Reshaping a minibinder against a GatB/YqeY domain-containing protein

A phenylalanine sits on a helix of our target, a bacterial GatB/YqeY domain-containing protein. With nearby leucines it forms an oily patch, bordered by acidic and basic side chains. Facing it is a minibinder of 76 residues.

Target: MSKLDQLNQDMKTAMKQKDKETLSTVRMLKSALQTEQINKGEELSEEEELTILAREKKQRLESLNEFKAAGRDDLVLKLEKELSVVNNYLPAQLSEDEVRTIVQETIAQTQASSMQDMGKVMGALMPKVKGKADGSLVSSIVKEELNK

Starting binder: SEERVMREAKELARELFREEGLEESLERAEKKGIFRAFRGNFSGDFDFSVYFQVASQNPKTARILRKIRRFVLKKS

That phenylalanine is target F67, and at the start it meets binder F48, R69 and L73. The binder approaches with helices 3, 4 and 5 and the loop leading into helix 4. Nothing here is measured in a lab: the structures are computed, and so is every outcome. Each round makes one change to the baseline, the best design so far.

Round 1. The change is A to S at position 55, in binder helix 4, where the alanine only grazes target Q59. Does this variant show enhanced affinity over the baseline? Prediction: no, comparable. Serine grazes the same glutamine, while binder F52 loses its contact with target M28. The position seems peripheral enough to accept either small side chain. The baseline keeps alanine.

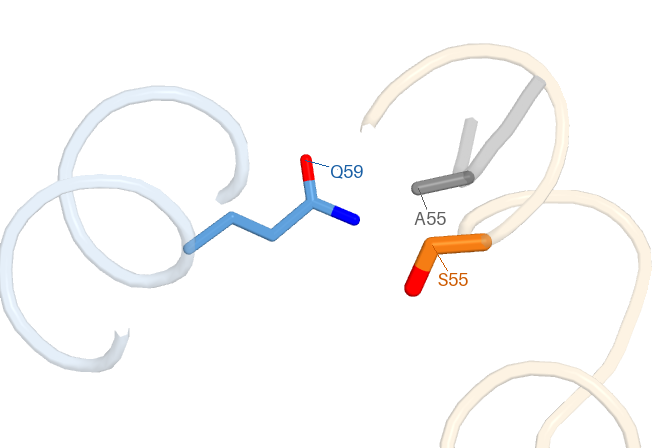
A to S at position 55 beside target Q59, with the old side chain gray, the new one orange and target residues blue. Each close-up shows one of several predicted models, with close polar atoms joined by dashes; some don't hold up in repeat predictions, and the text doesn't count them.

Round 2. Binder S49, also in helix 4, rests against target M28. Does S to T at position 49 cost us anything in binding? Prediction: no, it gains binding. The threonine has no consistent partner, but the binder shifts. Its F48 trades target F67, K78 and E82 for R60, its F52 reaches target E62, and its R69 leans on target E66. The gain may come from this rearrangement, since local contacts do not explain it. T49 joins the baseline.

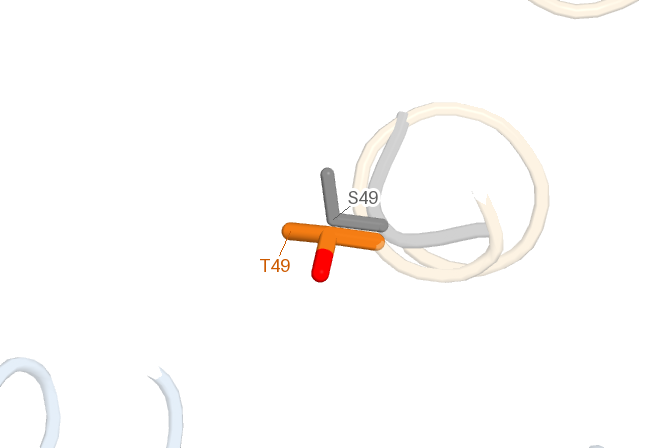
S to T at position 49, with the old binder overlaid on the new pose and no target residue near enough to draw.

Round 3. Binder F48, in helix 4, now lies against target R60, S63 and L79. With F to L at position 48, is binding tightened or loosened? Prediction: seemingly neither. The binder moves again, setting the leucine against target F67, K78 and L79, and its own F46 against target F67 and L75. A smaller hydrophobic side chain apparently suffices, perhaps because its neighbor shares the work. F48 stays.

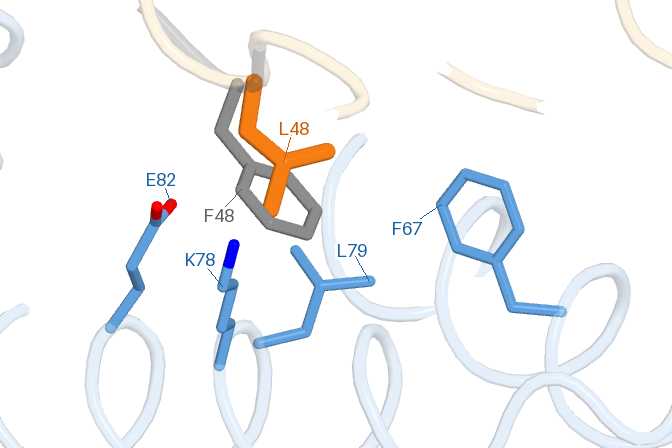
F to L at position 48 among target F67, K78, L79 and E82, with the old binder overlaid on the new pose.

Round 4. In helix 5, binder R66 lightly brushes target E62 and E66. Does R to K at position 66 weaken or strengthen the association? Prediction: it does neither. Lysine makes no lasting contact, but it keeps a positive charge near the two glutamates, and opposite charges can attract without touching. The baseline retains arginine.

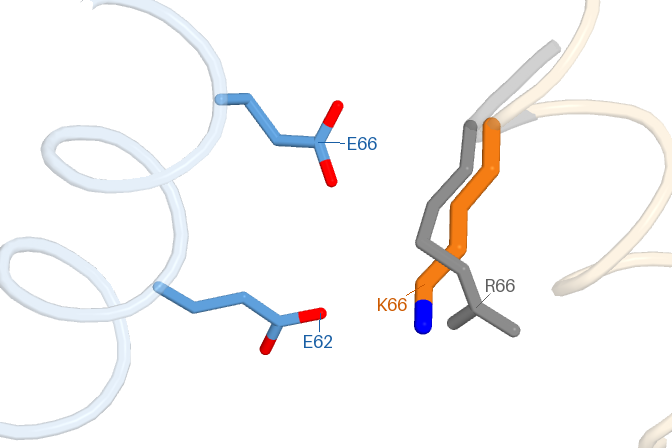
R to K at position 66, near target E62 and E66.

Round 5. Next comes R to N at position 66, replacing that same arginine at the fringe of target E62 and E66. Is affinity enhanced over the baseline? Prediction: no, greatly diminished. The binder can no longer be placed reliably on the target. Asparagine is short and neutral, so the contrast with lysine suggests that positive charge, reach or both matter here. R66 stays.

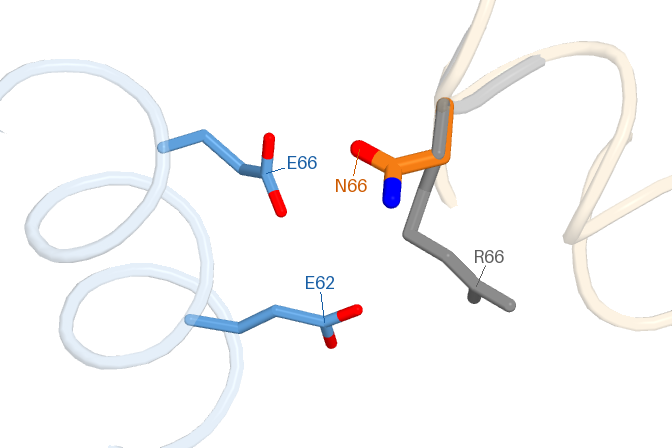
R to N at position 66 near target E62 and E66, with the variant overlaid on the earlier pose.

Round 6. One helical turn along, binder R70 forms a salt bridge with target E66. Does R to A at position 70 cost us anything? Prediction: yes, some binding is lost. Alanine finds no stable partner, and neighboring contacts reshuffle, with binder F48 leaving target R60 for F67 and K78. The missing charge pair is the likeliest cause, and the change is dropped.

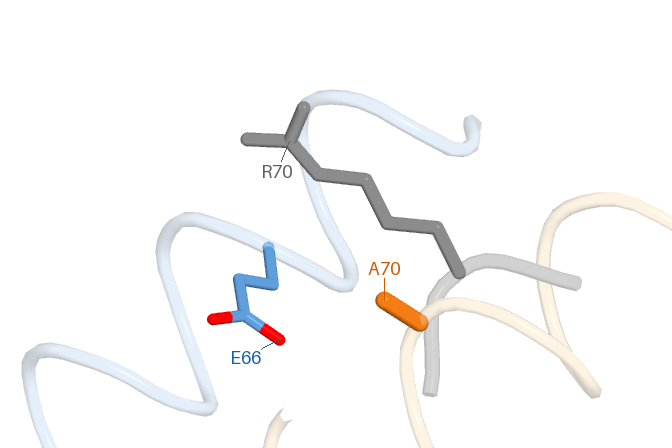
R to A at position 70, opposite target E66.

Round 7. Binder F46, in the loop before helix 4, makes only glancing contact with target S63. With F to R at position 46, is binding tightened or loosened? Prediction: loosened a great deal, by the look of it. No dependable bound arrangement emerges. This loop runs near the target's oily patch, where partly burying a charge could be costly. The baseline keeps F46.

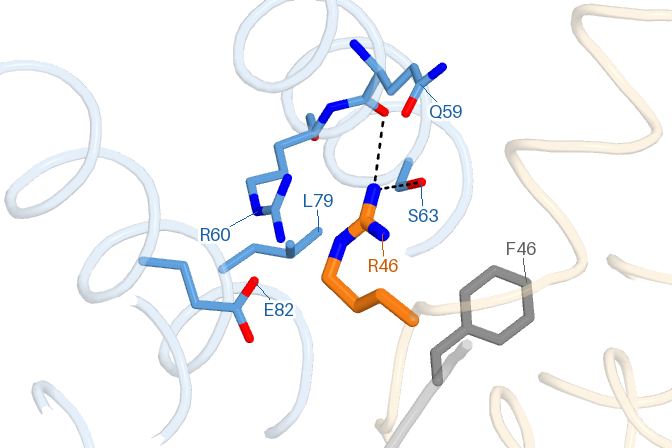
F to R at position 46, with target Q59, R60, S63, L79 and E82.

Round 8. Binder N41, in helix 3, skims target F67, R72 and L75. Does N to E at position 41 weaken or strengthen the association? Prediction: it weakens it sharply. The binder's placement becomes uncertain. Glutamate could in principle pair with target R72, but the cost of shedding water beside target F67 and L75 may outweigh that attraction. The change is set aside.

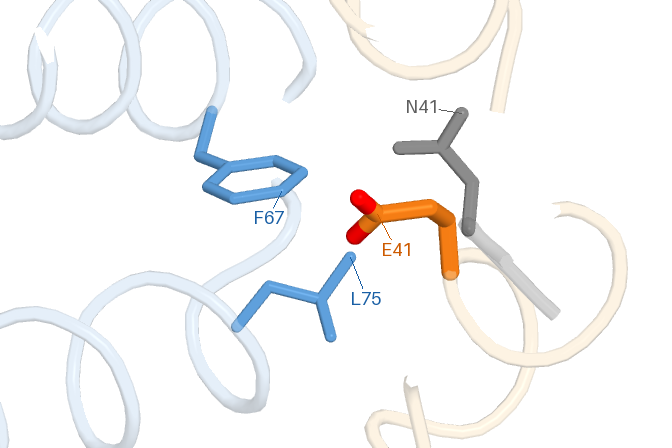
N to E at position 41, beside target F67 and L75.

Round 9. The binder's terminal residue, S76, hydrogen bonds to target R72. Does S to I at position 76 enhance affinity over the baseline? Prediction: no, it is much diminished. There is no trustworthy complex to inspect. Isoleucine lacks serine's hydroxyl, so a broken hydrogen bond is plausible, though that alone hardly explains so large a drop. S76 stays.

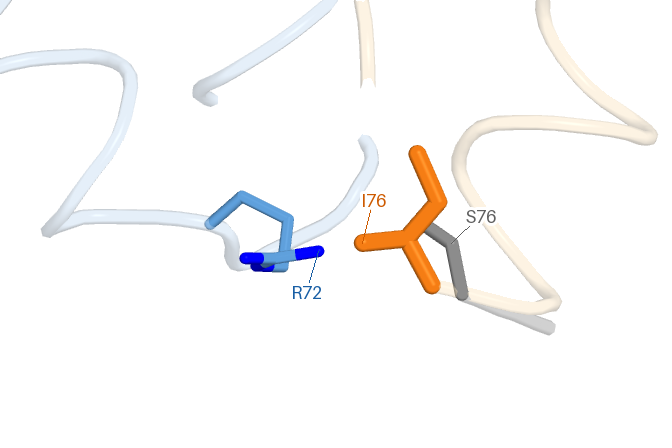
S to I at position 76, near target R72.

Round 10. Back in the loop before helix 4, binder D45 just reaches target K78. Does D to E at position 45 cost us any binding? Prediction: yes, it does. Glutamate touches the lysine just as faintly, and the binder shifts, its F52 coming off target E62 and its F48 moving to target F67, K78 and E82. Since the charge is unchanged, the extra length may sit less well in the loop, but the contacts give no clear cause. D45 stays.

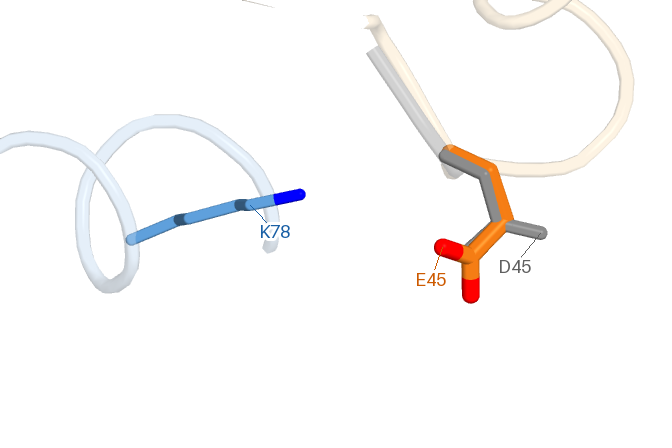
D to E at position 45 near target K78, with the old binder overlaid on the new pose.

Round 11. Binder L73, in helix 5, nestles among target E66, F67 and A70. With L to Y at position 73, is binding tightened or loosened? Prediction: greatly loosened, it appears. The variant has no well-defined position on the target. Tyrosine's rigid ring and polar tip are probably too much for a space that accommodates leucine. The baseline stands.

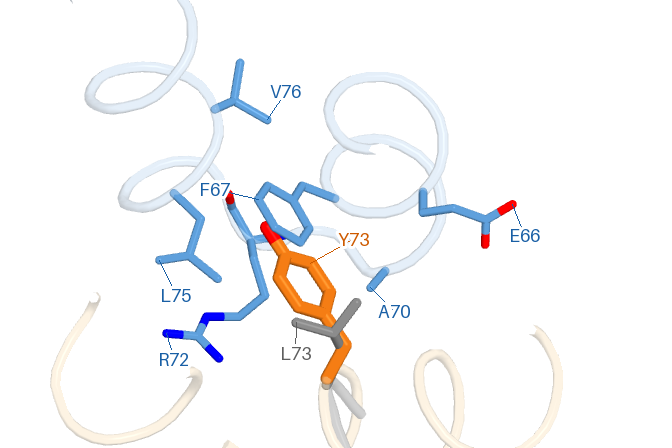
L to Y at position 73 near target E66, F67, A70 and L75, with the variant overlaid on the earlier pose.

Round 12. We return to the binder loop, where F46 grazes target S63. Does F to L at position 46 weaken or strengthen the association? Prediction: it weakens it. Leucine settles against target L75 and K78 as the binder shifts, while binder F52 parts from target E62. New contacts evidently need not mean a better design. Taken with the arginine result, this suggests that hydrophobic character helps and the aromatic ring adds something further. F46 stays.

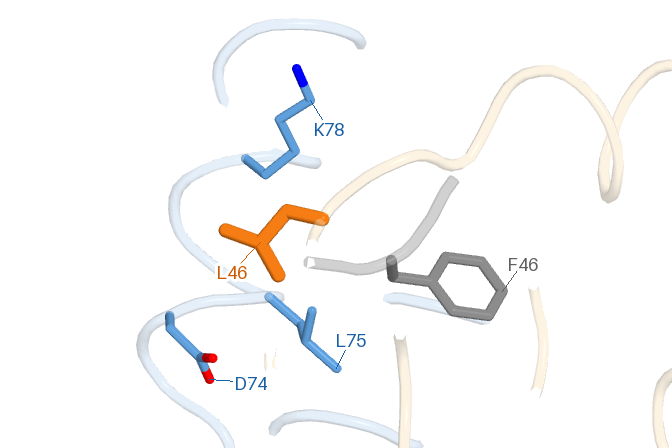
F to L at position 46 near target D74, L75 and K78, with the old binder overlaid on the new pose.

Round 13. The change is R to M at position 70, replacing the helix 5 arginine that pairs with target E66. Does this variant show enhanced affinity? Prediction: no, strongly diminished. How it would dock is unclear. Methionine offers length without charge, so together with alanine it points to the salt bridge as the useful feature. Why it fares worse than alanine is unexplained. R70 is retained.

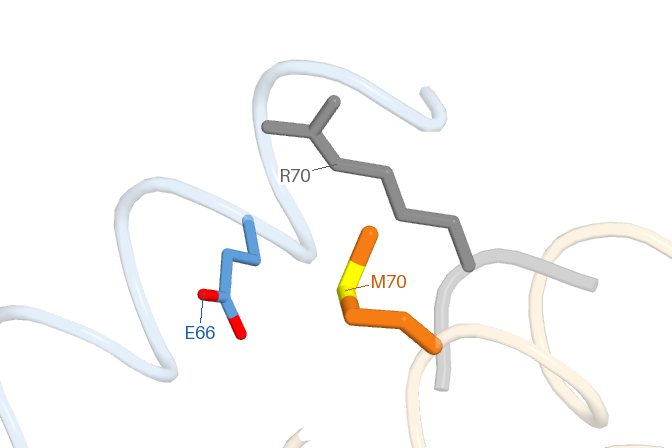
R to M at position 70, opposite target E66.

Round 14. Binder L73 still sits against target E66, F67 and A70. Does L to I at position 73 cost us anything? Prediction: yes, a great deal of binding is lost. Of those partners, isoleucine keeps only F67, and new packing of binder F46 against target F67 and L79 does not compensate. Isoleucine matches leucine in size but branches closer to the backbone, so, as with tyrosine, shape is the likely problem. L73 stays.

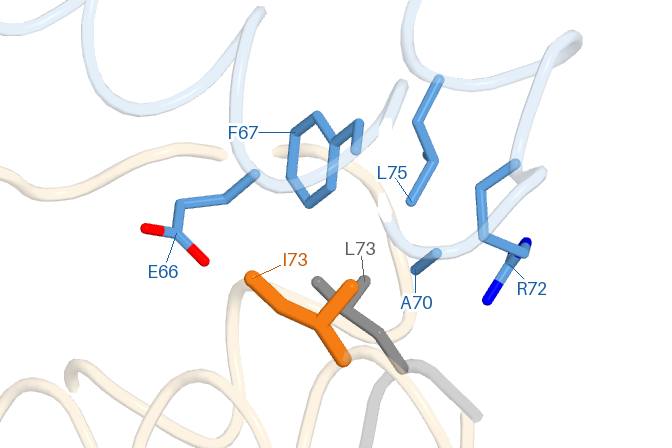
L to I at position 73, with target E66, F67, A70, R72 and L75.

Round 15. Binder G44, in the loop, lies just within reach of target L75 and K78. With G to D at position 44, is binding tightened or loosened? Prediction: loosened, by the look of it. The binder shifts, gaining backbone hydrogen bonds from its D44 to target K78 and from its S43 to target R72, so the loss is not obvious from the contacts. Glycine may allow a loop shape that aspartate adopts less easily. G44 stays.

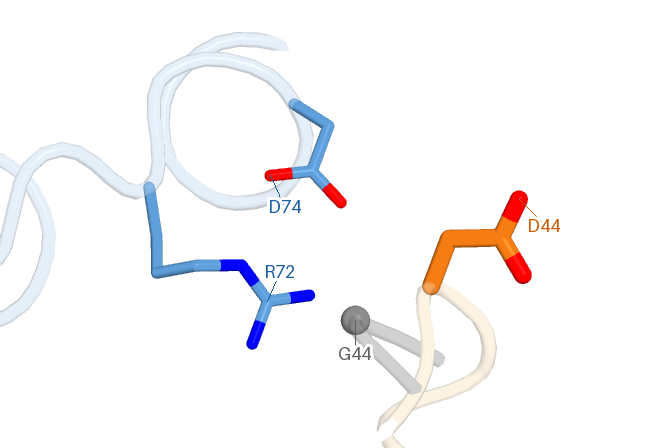
G to D at position 44 near target R72 and D74, with the old binder overlaid on the new pose.

Round 16. In helix 3, binder N41 is still in faint contact with target F67, R72 and L75. Does N to L at position 41 weaken or strengthen the association? Prediction: it strengthens it. Leucine presses against target F67, and its backbone hydrogen bonds to target R72. The binder shifts, bringing its F46 onto target F67 and its F48 onto target F67 and L75. A hydrophobic cluster seems to close around the phenylalanine, which would also explain why glutamate fares poorly here. L41 joins T49 in the baseline.

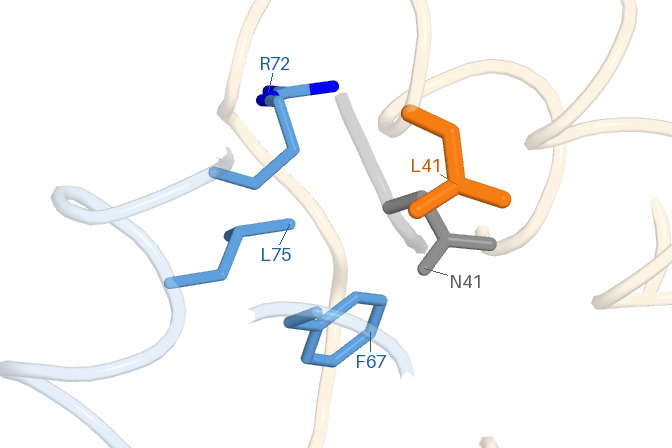
N to L at position 41, with target F67, R72 and L75.

Round 17. Binder R69, in helix 5, lies along target S63 and F67, hydrogen bonds to that serine and forms a salt bridge with target E66. Does R to L at position 69 enhance affinity over the baseline? Prediction: yes, enhanced. Leucine gives up the polar bonds and fits against target E66 and F67. Binder F52 gains contact with target S63, while binder L41 slips off target F67. A compact oily side chain probably suits the edge of the patch, with binder R66 and R70 still there to meet the glutamates. L69 is carried forward.

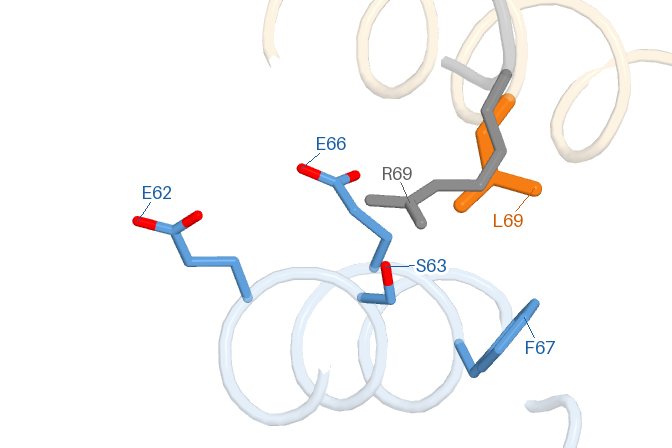
R to L at position 69, with target E62, S63, E66 and F67.

The best design overall combines S to T at position 49, N to L at position 41 and R to L at position 69. It is predicted to bind far better than the start, and its interface is modelled with confidence.

Final binder: SEERVMREAKELARELFREEGLEESLERAEKKGIFRAFRGLFSGDFDFTVYFQVASQNPKTARILRKILRFVLKKS

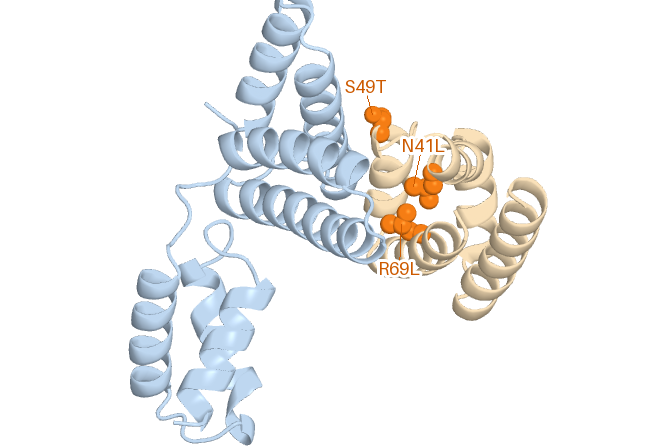
The whole final complex, with the target pale blue, the binder pale orange and side chains that differ from the start as orange spheres.

So what does this target want? The predictions favor hydrophobic side chains around target F67, L75 and L79. On the binder, that means phenylalanine at 46, phenylalanine or leucine at 48, and leucine at 41, 69 and 73. Binder F52, never varied here, extends the packing toward target Q59, R60 and S63.

Around that core, they favor long, positive side chains facing target E62 and E66: arginine or lysine at binder position 66, and arginine at 70. They prefer threonine at 49, which in the final model touches target M28 and hydrogen bonds to target S24, and they favor keeping binder G44, D45 and S76.

They disfavor glutamate at binder position 41, arginine or leucine at 46, removing the charge at 66 or 70, and a bulkier or differently branched residue at 73. They also caution against treating a faint contact as a free position: binder residues 41, 46 and 66 can appear to do very little, yet an ill-suited side chain at any of them sharply lowers predicted binding.